User: What are the target and the starting design, and how do they sit together?

Target, a Barstar family protein from a Clostridiales bacterium: MNIYLLDGKDMTNRDEAYRVIAREMNLPEWFGNNLDALYDCLSEQSKDTAVIFVNTAIAEENLGEYSEKMLACFRDAAQECGYFFKEKR

Starting nanobody, numbered sequentially rather than by an antibody scheme: QVQLQESGGGLVQAGGSLRLSCAASGNNFVFIERGWYRQAPGKERELVASITIGRPPEYADSVKGRFTISRDNAKNTVYLQMNSLKPEDTAVYYCAALALDLTPDGRFNDGLFDYWGQGTQVTVSS

Predicted starting complex, target first:
Amino acid sequence: MNIYLLDGKDMTNRDEAYRVIAREMNLPEWFGNNLDALYDCLSEQSKDTAVIFVNTAIAEENLGEYSEKMLACFRDAAQECGYFFKEKR
Amino acid sequence: QVQLQESGGGLVQAGGSLRLSCAASGNNFVFIERGWYRQAPGKERELVASITIGRPPEYADSVKGRFTISRDNAKNTVYLQMNSLKPEDTAVYYCAALALDLTPDGRFNDGLFDYWGQGTQVTVSS
């Protein structure tokens, strides 16, 4: 069982958001900092995974509309692969 | 499902110490975060200290070096050791937790909730 915690408080801009995600989820060194690369990495997670994304309201403050695009990637990948994703504003 | 009970508040002279305790009870959950918040009269509630899964403790700048958060997993209890207390530390202190609900067999349940204690008064006299 793998539990990953992502905190929007740490995501002060796009670069920091991707750095936080890559660090917390132990993404590979070749991870590209874009939505397509994010979705690909998220789609490789096992069914025994839970991703918890807290303070999404703060991420929205810092990233604007881009935060919703990122959240959509998390929601879609989790639904497609059958693992758990929860967000909390 | 999760119930939080604070204890250890009271009246103390400036420069003194107090230890707050927050005992958690309930079944079938995983704590993502536990911490202490405080609210002085006329002020907004503020984070004092927290323990988050997989991360070092975090402290408000105003309490760094004076307060220490710790936990006892066997007692399911989180502590706040408060040293060198100042009158501006006077507030109601709340224990709070973010917890993920589990089914009885340990699977993820569609529940991520905040839980709060009732609060305990800390008064620091000069």

Advisor: The nanobody lies mainly against the target's strands. Its Ile32 in CDR1 and Ile53 in CDR2 rest on target Leu5, while its Arg55 reaches target Asp10 and Glu24. In CDR3, Phe108 nestles among target Met1, Ile3, Thr49, Ala50 and Phe84, and Asp110 and Asp114 pair with target Lys86 and Lys88. All structures and outcomes here are a model's predictions, not measurements.

User: Taking this as the reference, meaning the best design so far, what does changing the nanobody's aspartate 110 to leucine do?

Advisor: It ranks worse. Leucine cannot keep the salt bridge to target Lys86, a plausible cost, though the variant has no reliable pose to confirm it.

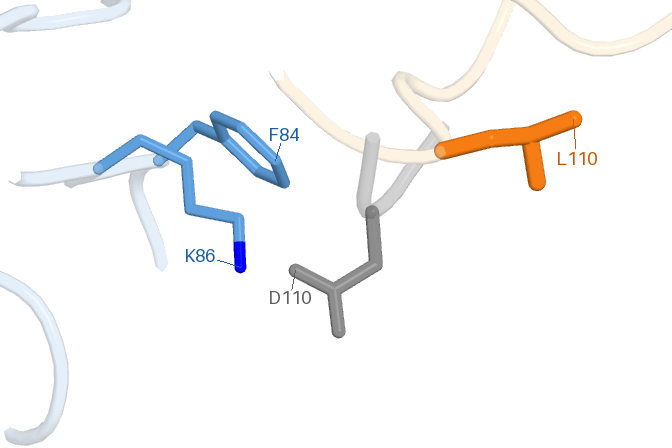
Aspartate 110 to leucine, overlaid on the reference pose near target Phe84 and Lys86, with the old side chain gray, the new one orange and target residues blue. Dashes in these pictures mark polar contacts in a single prediction; only those that persist from model to model count as bonds in the text.

User: What about leucine 112 to tyrosine, also in CDR3?

Advisor: That substitution is expected to hurt. Leu112 fits against target Ile52 and Lys86. The variant's placement is uncertain, but a larger, rigid ring may suit that space poorly.

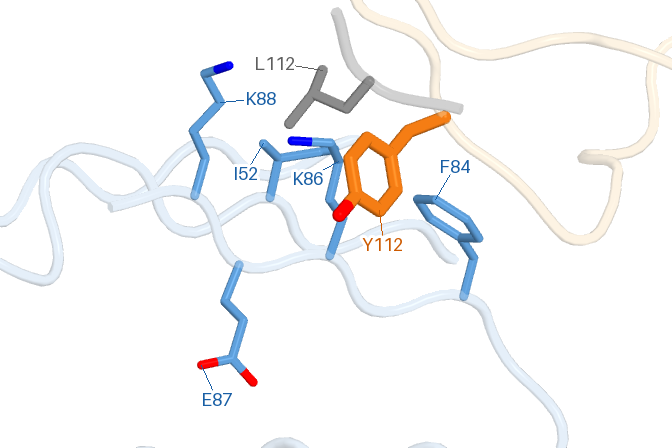
Leucine 112 to tyrosine near target Ile52, Phe84, Lys86 and Lys88.

User: Suppose a step combines isoleucine 32 to methionine, isoleucine 53 to leucine and glycine 106 to serine.

Advisor: The modelled interface deteriorates. Both isoleucines lean on target Leu5, and Gly106 grazes target Met1. Reshaping the hydrophobic cover over that leucine could matter, but no dependable pose emerges and the effects cannot be separated.

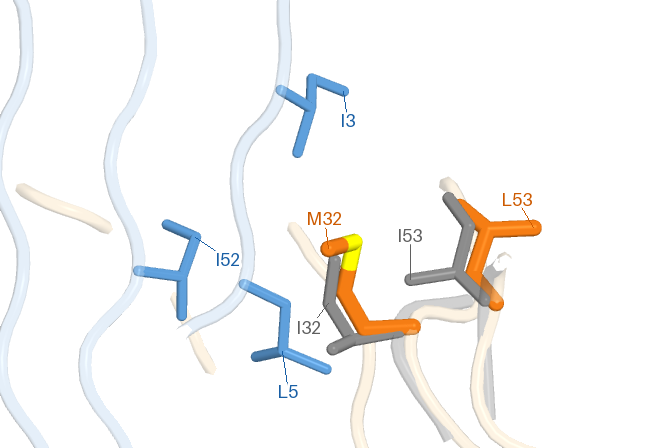
Isoleucine 32 to methionine and isoleucine 53 to leucine, overlaid on the reference pose near target Ile3, Leu5 and Ile52.

User: And isoleucine 32 to serine with aspartate 114 to glycine?

Advisor: This ranks far worse, with no trustworthy pose. Serine offers little hydrophobic surface to target Leu5, and glycine has no charge for target Lys88. Either loss could contribute.

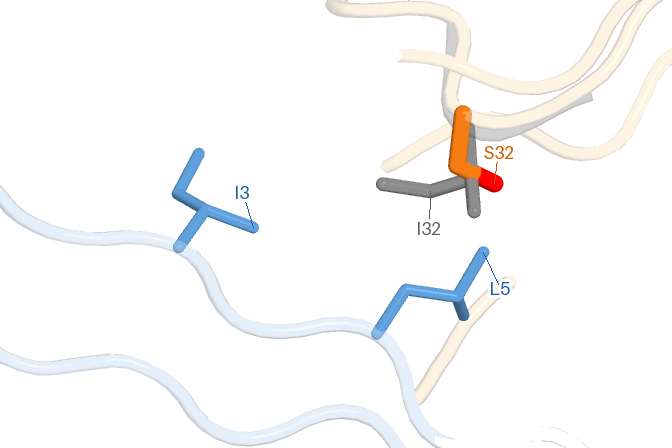
Isoleucine 32 to serine, overlaid on the reference pose near target Ile3 and Leu5.

User: How does threonine 52 to serine, in CDR2, fare?

Advisor: It ranks better and becomes the reference. Both side chains only brush target Leu5, but the neighboring Ile53 now also meets target Ile3. Removing a methyl group may let the loop settle closer.

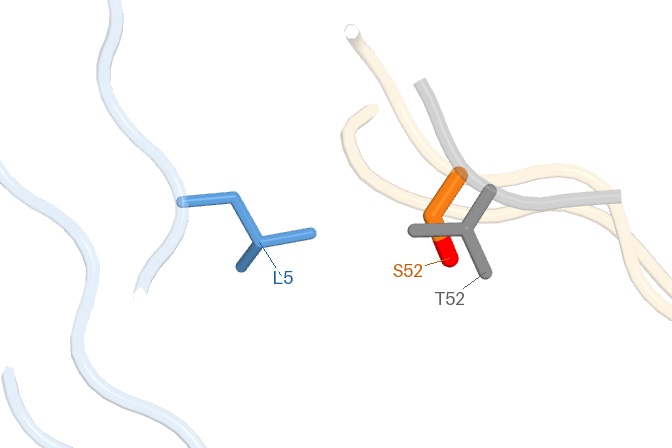
Threonine 52 to serine beside target Leu5.

User: What happens with valine 30 to isoleucine and arginine 55 to lysine?

Advisor: The modelled interface improves, and both carry forward. Ile30, in CDR1, keeps valine's contact with target Ile3. Arg55 bridges target Asp10 and Glu24 and hydrogen bonds to the target's Leu5 backbone, but lies near the like-charged target Arg23. Lys55 instead bridges target Asp7 and Asp10, with target Lys9 nearby.

Meanwhile, Ile53 loosens from target Ile3 and Leu5, and Leu100 from target Ile52. The new charge pairing or the larger Ile30 may outweigh those losses, but neither is tested alone.

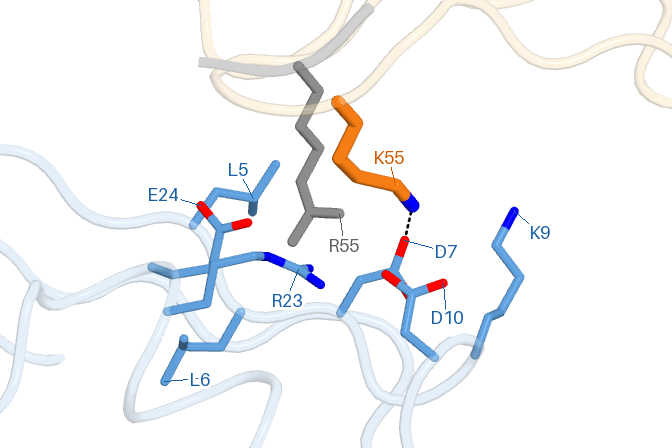
Arginine 55 to lysine among target Leu5, Asp7, Lys9, Asp10, Arg23 and Glu24.

User: Within CDR3, what about leucine 100 to proline plus glycine 106 to aspartate?

Advisor: Together they are expected to hurt badly, and the pose becomes uncertain. Leu100 rests on target Phe84, and Gly106 skims target Met1. Adding proline and removing glycine both restrict the backbone, which might distort the loop.

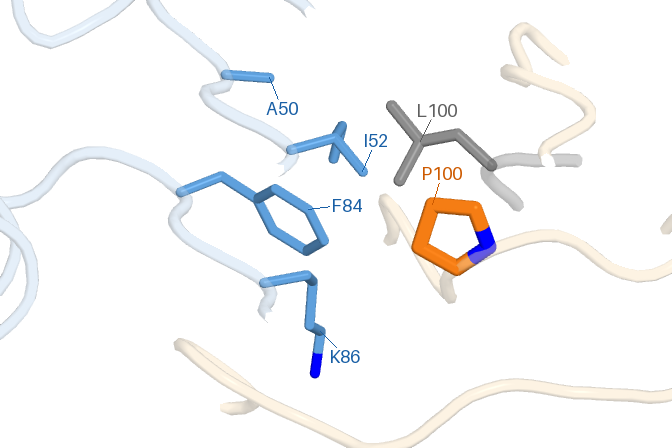
Leucine 100 to proline near target Ala50, Ile52, Phe84 and Lys86.

User: What does isoleucine 32 to tyrosine do alone?

Advisor: It ranks far worse. Ile32 now sits against target Leu5 and Ile52, and tyrosine yields no convincing pose. A bulky ring with a polar tip probably fits this hydrophobic spot poorly.

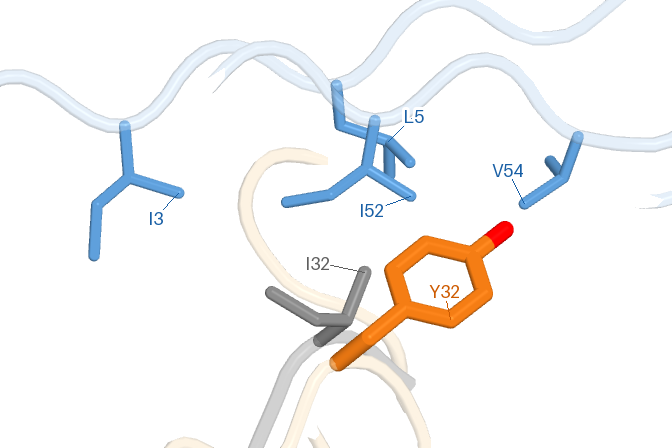
Isoleucine 32 to tyrosine near target Ile3, Leu5, Ile52 and Val54.

User: Consider isoleucine 30 to methionine, glycine 54 to leucine and aspartate 114 to serine.

Advisor: The modelled interface deteriorates sharply. This step alters the contact with target Ile3, adds bulk where glycine just reaches target Glu24, and removes the charge facing target Lys88. Without a reliable pose, no single cause stands out.

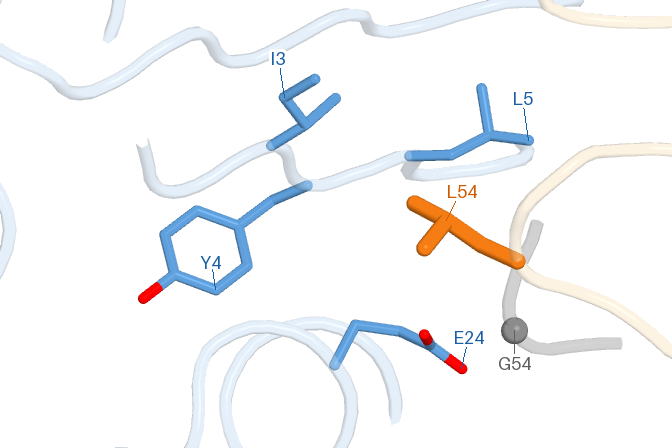
Glycine 54 to leucine near target Ile3, Tyr4, Leu5 and Glu24.

User: How about glycine 54 to isoleucine, leucine 98 to phenylalanine and glycine 106 to phenylalanine?

Advisor: That combination ranks far worse and cannot be placed with confidence. The glycines lie near target Glu24 and Met1, and Leu98 rests against target Lys88. Every replacement is larger, so crowding or loop strain is plausible.

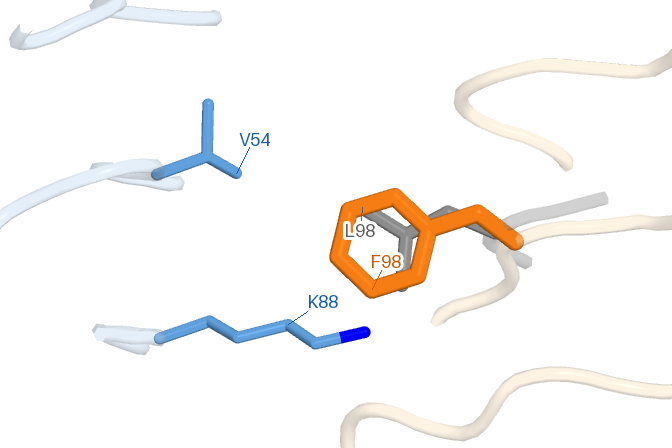
Leucine 98 to phenylalanine near target Val54 and Lys88.

User: And alanine 99 to valine, leucine 100 to isoleucine and asparagine 109 to glycine?

Advisor: These are expected to help, and the reference takes all three. Ile100 keeps the contact with target Phe84 and adds target Ile52. Position 99 still has no steady partner, and position 109 still just touches target Phe84. Asp110 trades its salt bridge with target Lys86 for a backbone hydrogen bond. Better hydrophobic packing or a more adaptable loop could explain the gain, which belongs to the set.

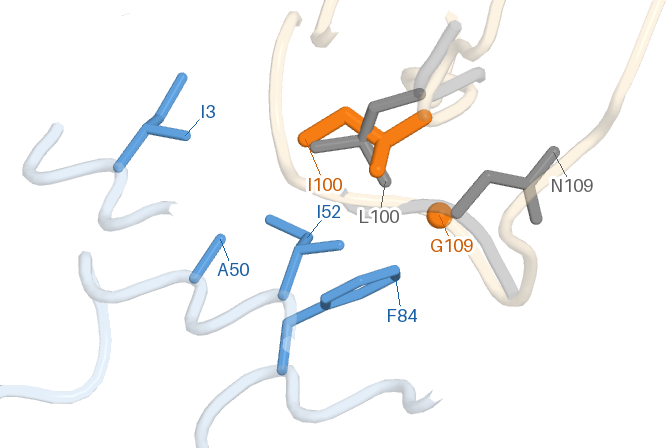
Leucine 100 to isoleucine and asparagine 109 to glycine near target Ile3, Ala50, Ile52 and Phe84.

User: What follows from glutamate 33 to leucine with leucine 112 to phenylalanine?

Advisor: The design ranks worse. Leu33, in CDR1, removes a negative charge near target Asp7 but finds no steady partner. Phe112 keeps target Ile52 and Lys86 and adds Lys88, yet Asp110 loses its backbone hydrogen bond. As with tyrosine earlier, a ring at 112 may disturb the fit, although Leu33 could share the blame.

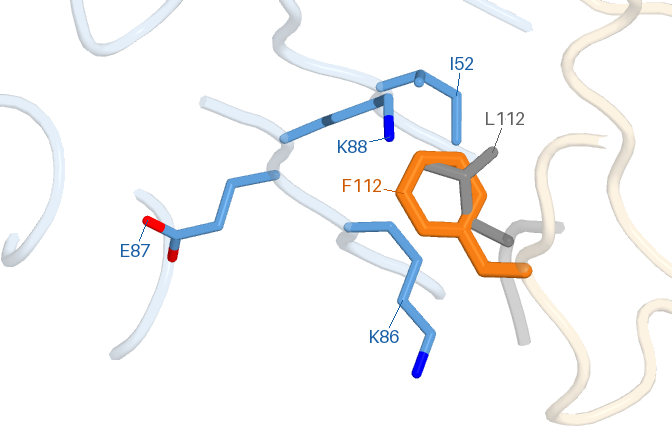
Leucine 112 to phenylalanine near target Ile52, Lys86, Glu87 and Lys88.

User: What about isoleucine 53 to alanine and leucine 102 to threonine?

Advisor: The modelled interface deteriorates. Light contacts disappear, from position 53 to target Ile3 and Leu5 and from position 102 to target Met1. Lys55 also exchanges its salt bridges for a hydrogen bond to the target's Leu5 backbone. Peripheral residues may therefore help position their neighbors.

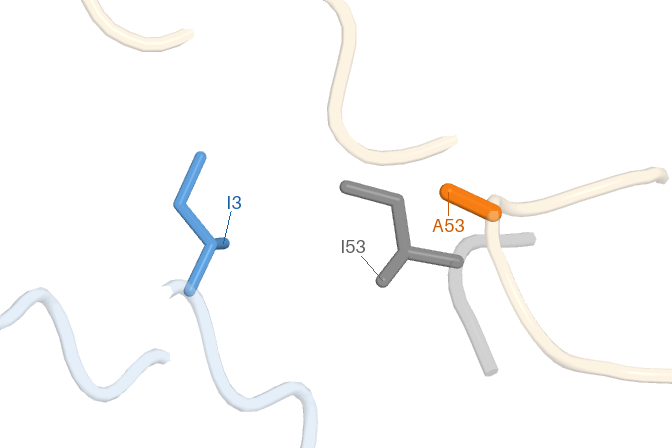
Isoleucine 53 to alanine near target Ile3.

User: Take isoleucine 32 to threonine, glycine 111 to isoleucine and leucine 112 to tyrosine.

Advisor: They rank far worse, with no dependable pose. Threonine brings polarity to target Leu5 and Ile52, and isoleucine adds bulk where glycine grazes target Phe84 and Lys86. Tyr112 is already unfavorable alone in the starting design, but the others may add to the damage.

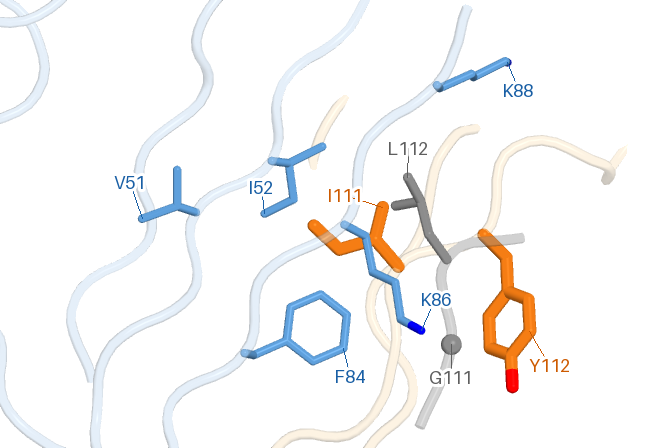
Leucine 112 to tyrosine and glycine 111 to isoleucine, overlaid on the reference pose near target Ile52, Phe84, Lys86 and Lys88.

User: How do isoleucine 30 to methionine and phenylalanine 108 to tyrosine compare with the reference?

Advisor: They are expected to hurt considerably. Met30 still meets target Ile3, and Ile53 gains packing there. Tyr108 keeps phenylalanine's partners except target Asp48. These modest shifts hardly explain the drop. A hydroxyl may be unwelcome in that largely nonpolar pocket, but Met30 is also a suspect.

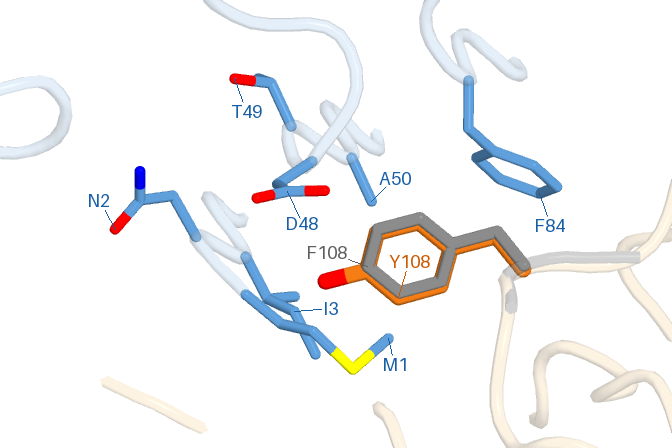
Phenylalanine 108 to tyrosine among target Met1, Ile3, Asp48, Thr49, Ala50 and Phe84.

User: And isoleucine 53 to valine, leucine 102 to glycine and aspartate 110 to glycine?

Advisor: The result ranks far worse. Val53 still brushes target Ile3 and Leu5, but Gly102 leaves target Met1. Gly110 loses the backbone hydrogen bond with target Lys86 and only skims target Phe84. The nanobody's Glu58 moves away from the like-charged target Asp10, evidently without compensating. The added glycines may make CDR3 too floppy.

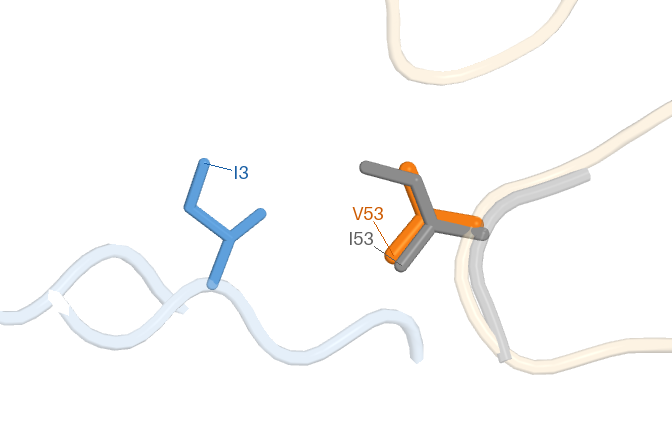
Isoleucine 53 to valine near target Ile3.

User: What does phenylalanine 113 to tyrosine do?

Advisor: It ranks about the same, so the reference stays. Neither ring at this CDR3 position makes steady contact with the target, which presumably leaves the hydroxyl little to affect.

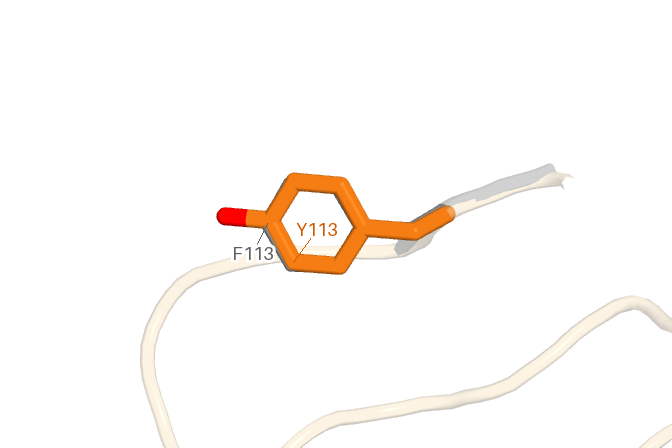
Phenylalanine 113 to tyrosine, with no target residue close enough to draw.

User: What about serine 52 to glutamate?

Advisor: The modelled interface deteriorates greatly. Glu52 and Ile53 both gain packing against target Leu5, and Glu58 moves away from target Asp10, but the new carboxylate sits near target Asp7. Repulsion and extra bulk probably outweigh the added contact, consistent with small, neutral serine outranking threonine.

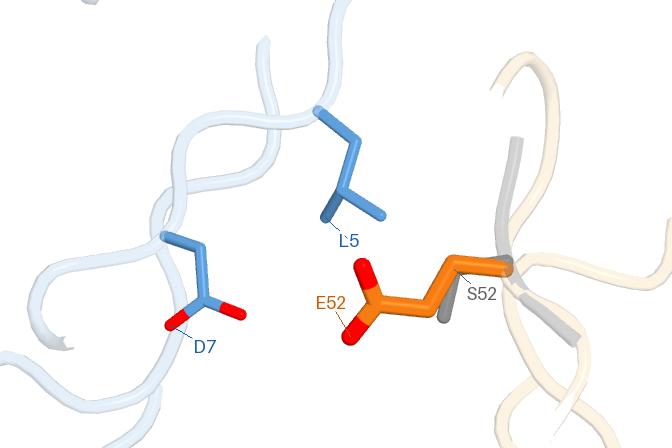
Serine 52 to glutamate beside target Leu5 and Asp7.

User: And leucine 98 to arginine, glycine 106 to threonine and glycine 109 to aspartate?

Advisor: This step ranks far worse and gives no reliable pose. Leu98 lightly touches target Val54 and Lys88, so arginine could bring like charges together. Replacing the glycines near target Met1 and Phe84 might also strain the loop.

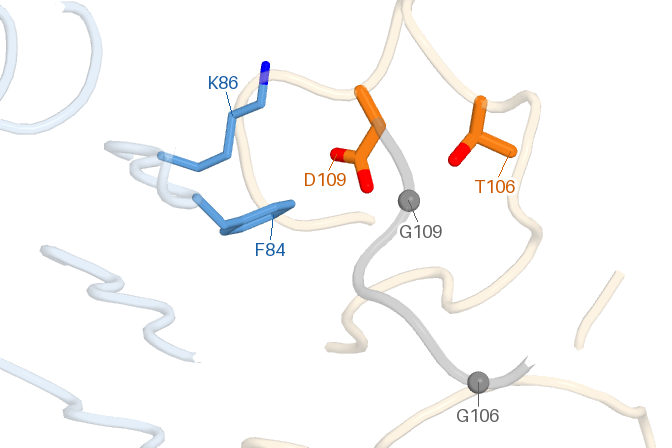
Glycine 109 to aspartate and glycine 106 to threonine, overlaid on the reference pose near target Phe84 and Lys86.

User: Which design is best overall?

Advisor: The reference carrying Ile30, Ser52, Lys55, Val99, Ile100 and Gly109 ranks far better than the start, and its interface is predicted with confidence.

Its sequence is: QVQLQESGGGLVQAGGSLRLSCAASGNNFIFIERGWYRQAPGKERELVASISIGKPPEYADSVKGRFTISRDNAKNTVYLQMNSLKPEDTAVYYCAALVIDLTPDGRFGDGLFDYWGQGTQVTVSS

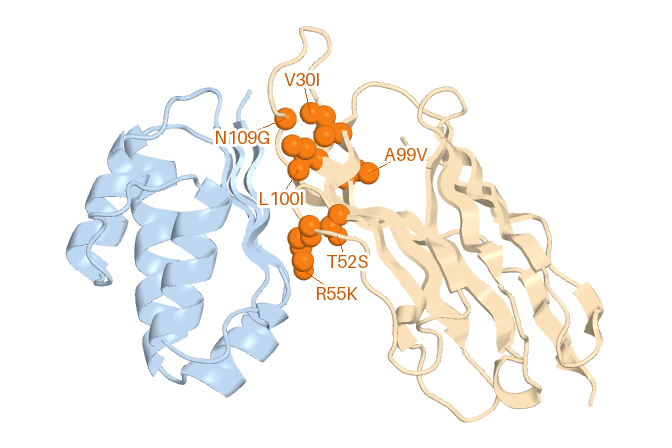
The final complex, with the target pale blue, the nanobody pale orange and side chains that differ from the start as orange spheres.

User: What does this target want from a binder?

Advisor: The predictions favor a close hydrophobic fit across its strands. Branched aliphatic side chains supply much of it: Ile30 on target Ile3, Ile32 on target Leu5 and Ile52, Ile100 on target Ile52 and Phe84, and Leu112 on target Ile52 and Lys86. Phe108 fills the pocket around target Met1, Ile3, Ala50 and Phe84.

Around that core, they favor a positive Lys55 facing target Asp7 and Asp10, and negative Glu58 and Asp114 facing target Lys9 and Lys88. Asp110 stays beside target Lys86, and the nanobody's position 52 does best small and neutral.

The clearest things to avoid, each tested alone, are tyrosine at 32 or 112, glutamate at 52 and leucine at 110. Replacing glycines 54, 106 or 111, shrinking Ile53 and Leu102, or removing the charge at 114 also looks unfavorable, though only combined substitutions support this. Extra contact alone does not earn a better prediction when shape or charge is mismatched.